Nanobody swaps against a thioesterase superfamily protein

The target, a thioesterase superfamily protein: MTEFDALIGLRHSEQLVVEHKDTAAVYGSGALEVFATPAMIALMEKTCLMGVCDKIGEGNTTVGIAVNIKHLKASPVGSTIRCEAELVEVDRRRLVFEVKCFEDTTLVGEGIHERFVVESEKFMSKFK

The starting nanobody: QVQLQESGGGLVQPGSSLRLSCAASGFDFDQYRMAWVRQAPGKGPEWVSSINHSGSRIWYATSVKGRFSISRDNPSKTLYLQMNSLRPEDSAVYYCARTKGIRSADYVDYRGQGTQVTVSS

This is the structural model for those sequences.
């Protein structure tokens, strides 16, 4: 077990209002002006990132390593989408989150997202 | 006043099936991850299976995958474990549990009294 095991059960929430830039038509992931699946994934990643960023030690961040989600309902431009994340498993530096997106009380997306804790300067040093 | 009450255990022969049930009350059942945890004499608790709030995501311990099936009925606030092809090593007290984790017995915040499952020839 690591120091991050104590964070299991941690919850965090982020939201956005769907804009034209967030639609599948603009993303190129579909033809319709509805909230894009990749934009929902971005909100889910942001929610997990922001939920732990001040709890994992100075100089550390997380990088996304896996996404397994379903986009359950379409949302039009103007919809408010709220993402809720919960940390549900820790394996050393690997963090596993359950993520859910809602429009009001309706579940519009859900799944599992994995992130890995890295030291920012050390991680970036690999790229010169 | 969270209450979890297991039933359906018994004494059976190897290869038999049993279905365990767990009646839940005192909390919003459909908003919580649930699990089955078992404990054999002289051993620590062993996580068996977990199911998310809606039933859309399910996890099994390697030792039971393919033989056991977890399910839930949110309207009736009931959790189930269908156990097929039972083996002597499945003998244990089985606990219905509410959990914060997905693959560990360490993050259980409530469990019931348990139901005994005994598999012997």
């Amino acid at each position: 077990m690591t120091e991050f095991d104590a964070l299991i059960g941690l919850r965090h929430s982020e939201q956005l209002v769907v804009e034209h830039k967030d639609t599948a038509a603009v993303y190129g992931s579909g033809a319709l002006e509805v909230f894009a699946t990749p934009a929902m994934i971005a909100l889910m990643e942001k929610t997990c990132l922001m939920g732990v960023c001040d709890k994992i030690g100075e100089g550390n961040t997380t990088v996304g390593i896996a996404v397994n989600i379903k986009h359950l309902k379409a949302s039009p431009v103007g919809s408010t989408i709220r993402c809720e994340a919960e940390l549900v498993e820790v394996d050393r530096r690997r963090l596993v989150f359950e993520v859910k997106c809602f429009e009001d009380t309706t579940l519009v997306g859900e799944g599992i997202h994995e992130r890995f804790v890295v030291e920012s300067e050390k991680f970036m040093s690999k790229f010169k | 006043q969270v209450q979890l009450q297991e039933s359906g255990g018994g004494l059976v022969q190897p290869g038999s099936s049993l279905r365990l049930s767990c009646a839940a009350s005192g909390f919003d059942f459909d908003q919580y991850r649930m699990a089955w945890v078992r404990q054999a004499p002289g051993k620590g608790p062993e996580w068996v299976s977990s199911i998310n709030h809606s039933g859309s995501r399910i996890w099994y311990a390697t030792s039971v995958k393919g033989r056991f099936s977890i399910s839930r009925d949110n309207p009736s606030k009931t959790l189930y474990l269908q156990m097929n092809s039972l083996r002597p090593e499945d003998s244990a007290v089985y606990y219905c549990a509410r959990t914060k984790g997905i693959r560990s017995a360490d993050y259980v915040d409530y469990r019931g009294q348990g139901t005994q499952v005994t598999v012997s020839s």

The site lies mainly on target strands, where acidic E86, E89, E98 and E110 mix with nonpolar V88 and I112. In the binder's CDR1, R33 forms salt bridges with target E86 and E98. CDR2 meets target N68, E98, K100, E110 and I112, while CDR3 covers target V88, E89 and the loop residue I8.

Numbering runs sequentially along each chain, without an antibody scheme. Every swap is made in the binder, and each design is built on and compared with the incumbent, the best so far. All structures, gains and losses here are computational estimates, not measurements.

Problem 1. Is the R57N/R103H/Y107W design predicted to bind the target more strongly?

Solution. No, it is predicted to bind far more weakly. The binder gives up two arginines that form salt bridges, R57 with target E110 and R103 with target E89, and enlarges the ring lying against target I8. Losing positive charge may hurt on this acidic surface, but the model finds no reliable pose, and no single swap can be blamed.

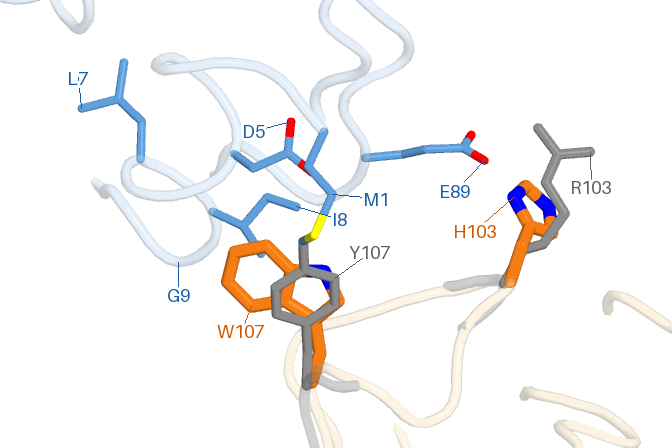
R103H and Y107W, overlaid on the incumbent's pose near target I8 and E89, with old side chains gray, new ones orange and target residues blue. These views use one predicted model apiece and draw its polar contacts as dashes; the text goes by what most predictions agree on, which may be fewer bonds.

Problem 2. Label R57W/G101N/I102T as a gain, a loss or neutral for binding.

Solution. A large predicted loss. Tryptophan cannot reproduce binder R57's salt bridge, asparagine adds bulk near target V88, and threonine puts a polar group where isoleucine rests on target V88 and E89. Any of these could matter, since the new binding geometry is uncertain.

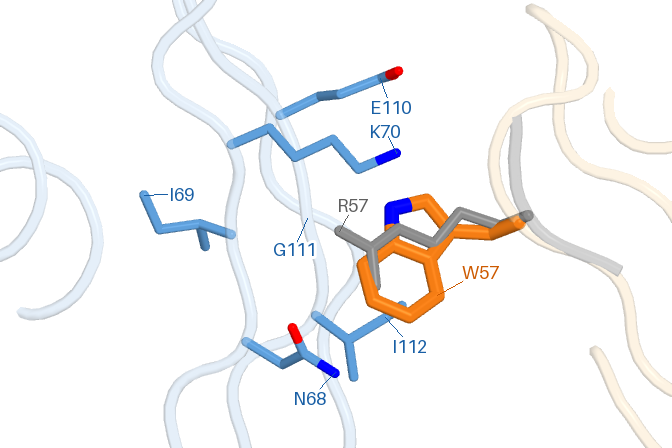
R57W beside target N68, K70 and E110.

Problem 3. If H53D/R57F/Y107L were adopted, would it be worth keeping?

Solution. Yes, predicted binding improves, and this becomes the incumbent. Binder D53 forms a salt bridge with target K100, where histidine only packs, although it sits near the like charges of target E98 and E110. Binder F57 trades arginine's polar bonds for packing across target N68, I69, K70, E110 and G111, and L107 still meets target I8.

Binder N52 and S54 also gain hydrogen bonds to target E110, and S56 gains one to target K70. A better-seated CDR2 is a plausible cause, though the swaps are not separated.

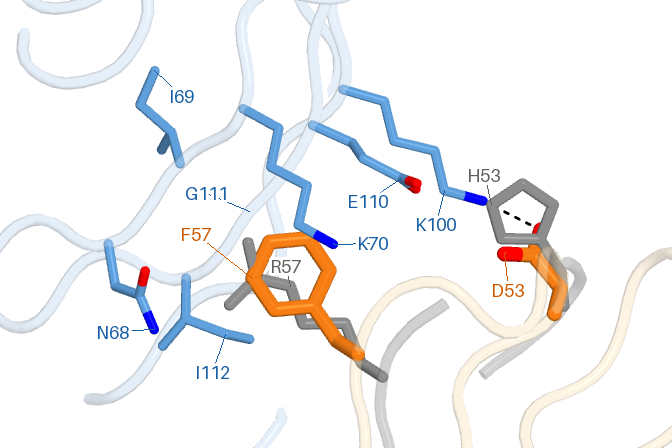
R57F and H53D among target N68, K70, K100 and E110.

Problem 4. Is F57Y expected to strengthen binding?

Solution. Yes, modelled binding is stronger, and Y57 is carried forward. The ring now lies on target E110, G111 and I112, and the residue hydrogen-bonds to the backbone of target N68 and E110. Tyrosine's added hydroxyl probably anchors the ring by pairing with exposed backbone groups.

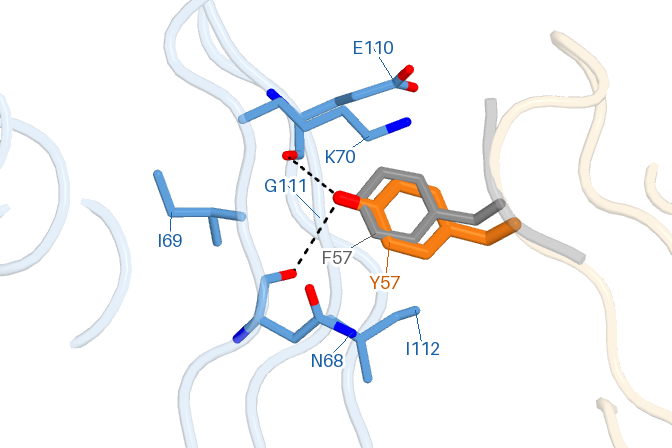
F57Y beside target N68, E110, G111 and I112.

Problem 5. Is L107E a gain, a loss or neutral?

Solution. A predicted loss, so leucine stays. Both side chains touch target I8, but a carboxylate is presumably a poorer partner for that hydrocarbon, because shielding a charge from water is costly.

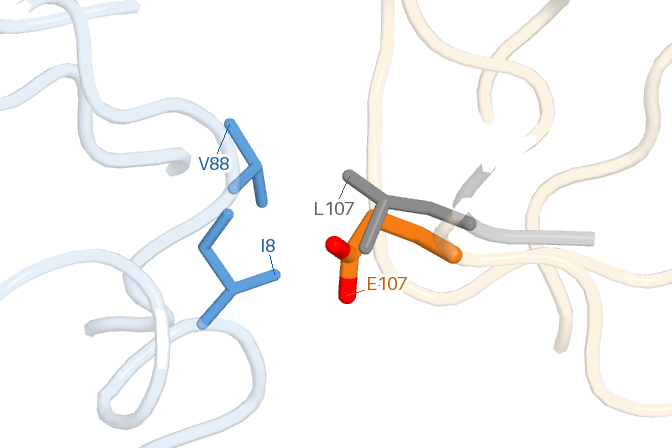
L107E with target I8 and V88.

Problem 6. Would the binder swap K100L be worth keeping?

Solution. No, computed binding declines. Lysine and leucine both only graze target I8, E86 and V88, so the contacts do not explain the result. Lysine's charge may help at a distance on an acidic site.

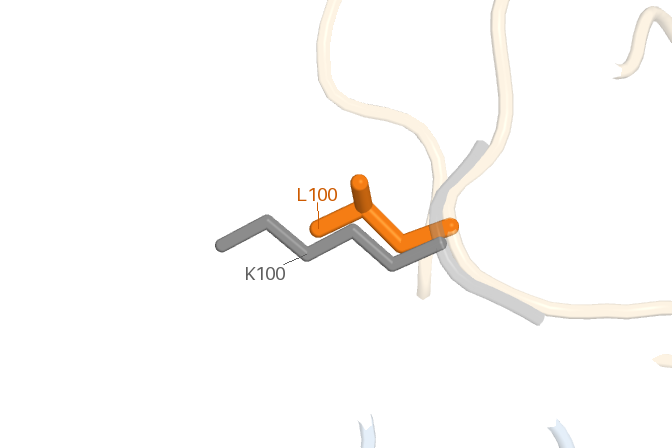
Binder K100L, with no target residue near enough to draw.

Problem 7. Is D53H/L107D predicted to bind more tightly?

Solution. No, predicted binding is much weaker. Histidine at binder 53 still touches target K100 but loses the salt bridge, while aspartate at binder 107 places a charge against target I8. The latter echoes L107E, and both swaps may contribute.

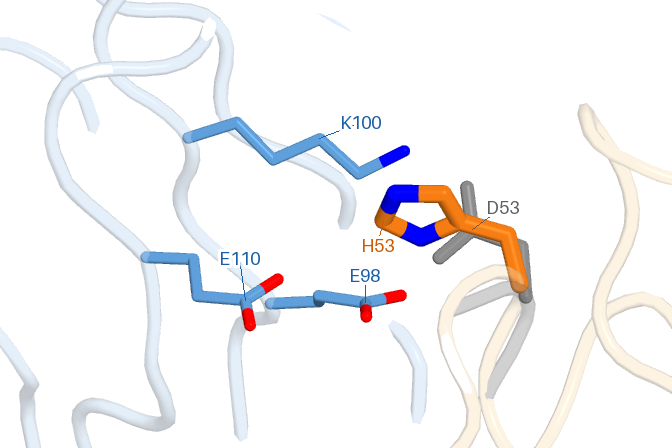
D53H near target E98, K100 and E110.

Problem 8. Classify W59N/I102M as gain, loss or neutral.

Solution. A large computed loss. Binder W59's packing on target I112 gives way to a hydrogen bond from N59 to target E89. Binder M102 touches target V88 and bonds to it backbone to backbone, but no longer rests on E89.

The pose shifts: binder Y57 picks up target E89 and V96, while CDR2 loses hydrogen bonds to target N68, E98 and E110. The new contacts apparently fail to repay the old ones.

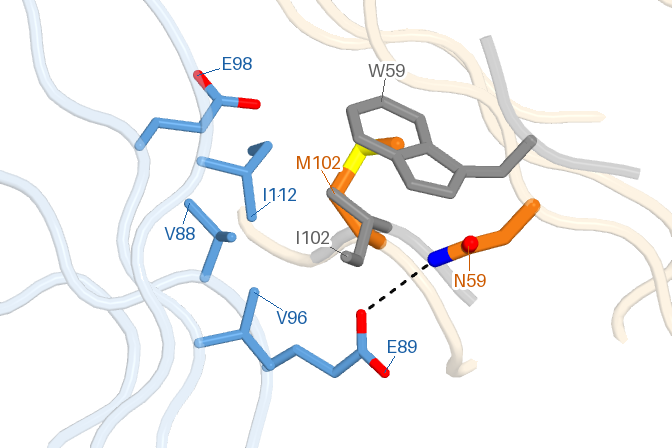
I102M and W59N with target V88, E89, V96 and I112.

Problem 9. Would adopting R33Y/S54H/Y57T help binding?

Solution. No, predicted binding falls sharply, and no dependable pose emerges. The swaps remove the charge that pairs with target E86 and E98, the serine bonded to target E110, and the ring lying across target E110 to I112. Their separate costs are unknown.

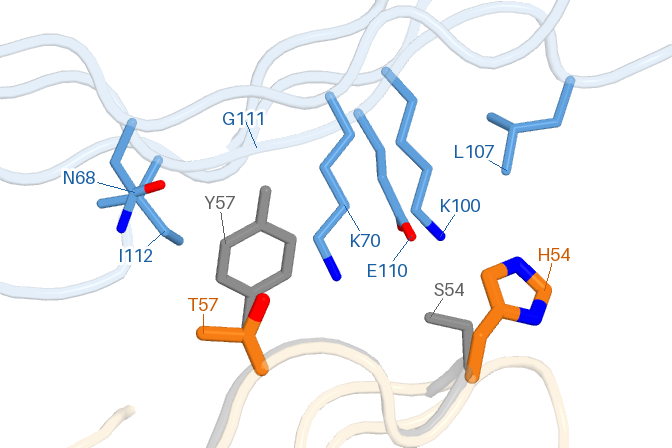
Y57T and S54H, overlaid on the incumbent's pose near target N68, E110 and I112.

Problem 10. Is I102M/L107Y expected to bind more strongly?

Solution. No, it is expected to bind far more weakly. Binder Y107 keeps the contact with target I8, and M102 reaches target V96 as well as V88 and E89, with a backbone bond to V88. Yet binder S54 loses its hydrogen bond to target E110, and Y57 its bond to target N68. The longer, unbranched methionine may unsettle the fit, though it is not tested alone.

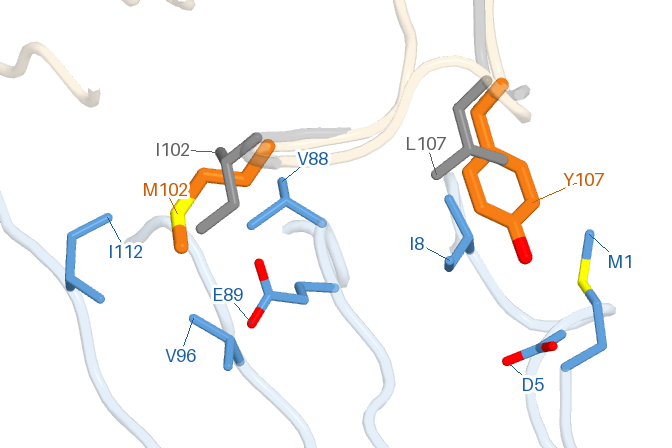
I102M and L107Y with target I8, V88, E89 and V96.

Problem 11. Label R33S/S54A as gain, loss or neutral.

Solution. A large predicted loss, with no trustworthy placement of the binder. Serine cannot replace R33's salt bridges to target E86 and E98, and alanine lacks the hydroxyl that bonds to target E110. Both designs that replace binder R33 also replace S54, so their importance cannot be told apart.

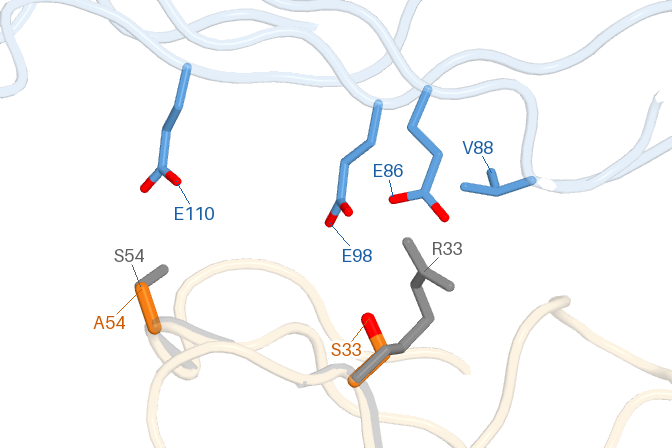
R33S and S54A, overlaid on the incumbent's pose near target E86, E98 and E110.

Problem 12. If I102V/L107I were adopted, would it be worth keeping?

Solution. No, modelled binding drops steeply. Binder V102 still meets target V88 and E89, with a backbone bond to V88, but I107 only brushes target I8. These conservative swaps shorten one side chain and move the branch in another, which suggests that shape matters here as well as hydrophobicity.

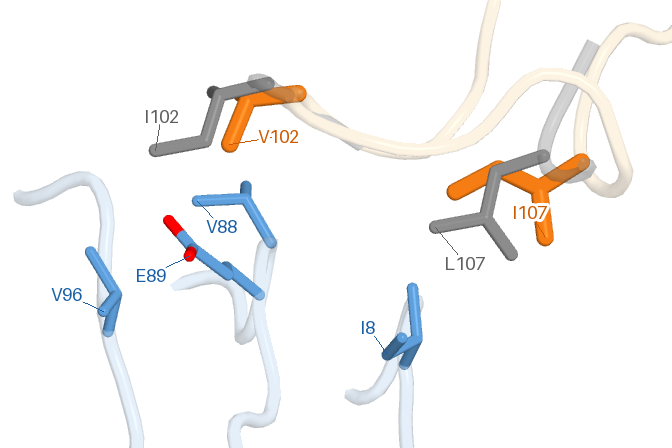
I102V and L107I with target I8, V88 and E89.

Problem 13. Is D53N/Y57F/R103K predicted to strengthen binding?

Solution. No, predicted binding is far weaker, and the pose is unresolved. The binder loses the charge facing target K100 and the hydroxyl at 57, while lysine replaces the arginine paired with target E89. Since F57 supports a pose in Problem 3, D53N, R103K or both probably add to the damage.

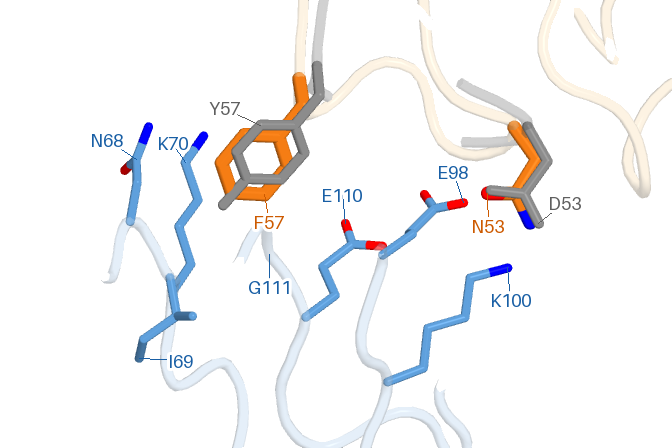
Y57F and D53N near target N68, K100 and E110.

Problem 14. Is G101A/L107Y a gain, a loss or neutral?

Solution. A predicted gain, and both swaps enter the incumbent. The contacts offer little explanation: binder 101 still only skims target V88, and 107 still lies against target I8. Alanine may stiffen CDR3, or tyrosine may cover I8 better. The result also points toward I102M as the likelier liability in Problem 10.

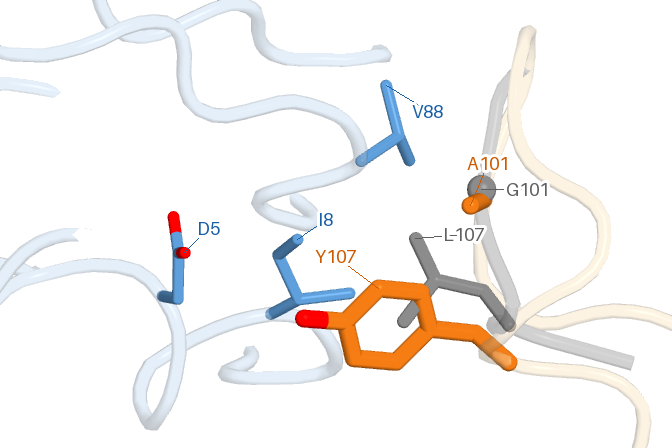
L107Y and G101A with target D5, I8 and V88.

Problem 15. Would W59S be worth adopting?

Solution. No, computed binding declines greatly. Tryptophan rests on target I112, whereas serine makes no lasting contact, and binder S54 and Y57 lose hydrogen bonds to target E110 and N68, respectively. New CDR3 contacts with target D5 and G9 do not compensate. The large ring seems to brace the neighbouring CDR2 contacts.

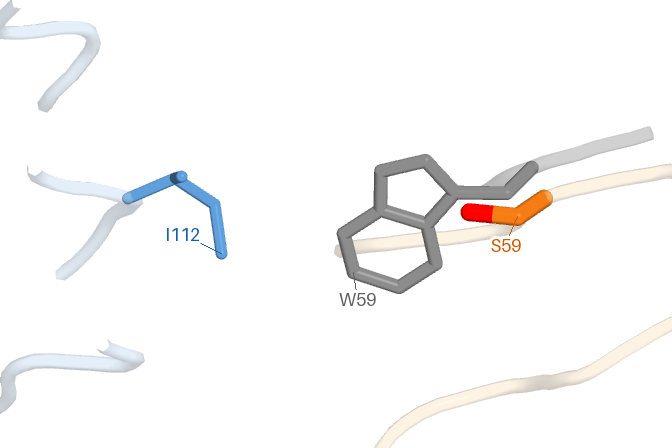
W59S beside target I112.

Problem 16. Is Y57E predicted to bind more strongly?

Solution. No, it is predicted to bind far more weakly. Glutamate keeps none of tyrosine's packing or backbone bonds, plausibly because it lacks a ring and is repelled by target E110. Binder S54 also loses its bond to E110, and W59 comes off target I112.

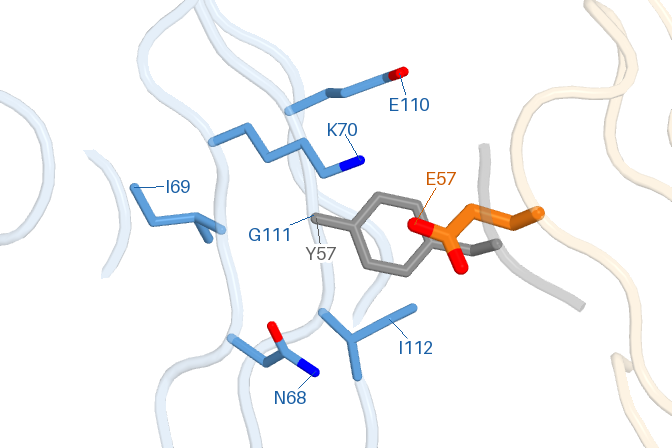
Y57E near target N68, E110 and I112.

The best design overall comes from Problem 14. It differs from the start by H53D/R57Y/G101A, has a confidently modelled interface and is predicted to bind far better.

Its sequence: QVQLQESGGGLVQPGSSLRLSCAASGFDFDQYRMAWVRQAPGKGPEWVSSINDSGSYIWYATSVKGRFSISRDNPSKTLYLQMNSLRPEDSAVYYCARTKAIRSADYVDYRGQGTQVTVSS

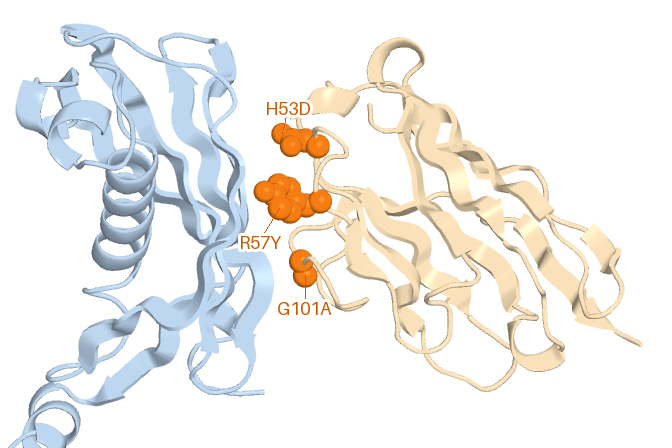
The final complex, with the target pale blue, the binder pale orange and side chains that differ from the start as orange spheres.

Against this target, the predictions favor two aromatic anchors in the binder's CDR2: Y57, which combines packing with backbone hydrogen bonds to target N68 and E110, and W59 on target I112. Single swaps support both. Combined swaps suggest keeping matched charges, with binder R33 facing target E86 and E98, D53 facing target K100, and R103 facing target E89. Small polar residues at binder 52, 54 and 56 supply hydrogen bonds to target E98 and E110.

In CDR3, the predictions favor lysine at 100, isoleucine at 102 against target V88, and A101 together with Y107, whose ring meets target I8. They disfavor acids at binder 57 or 107 and small side chains at 59, and they caution against assuming that similar nonpolar residues are interchangeable.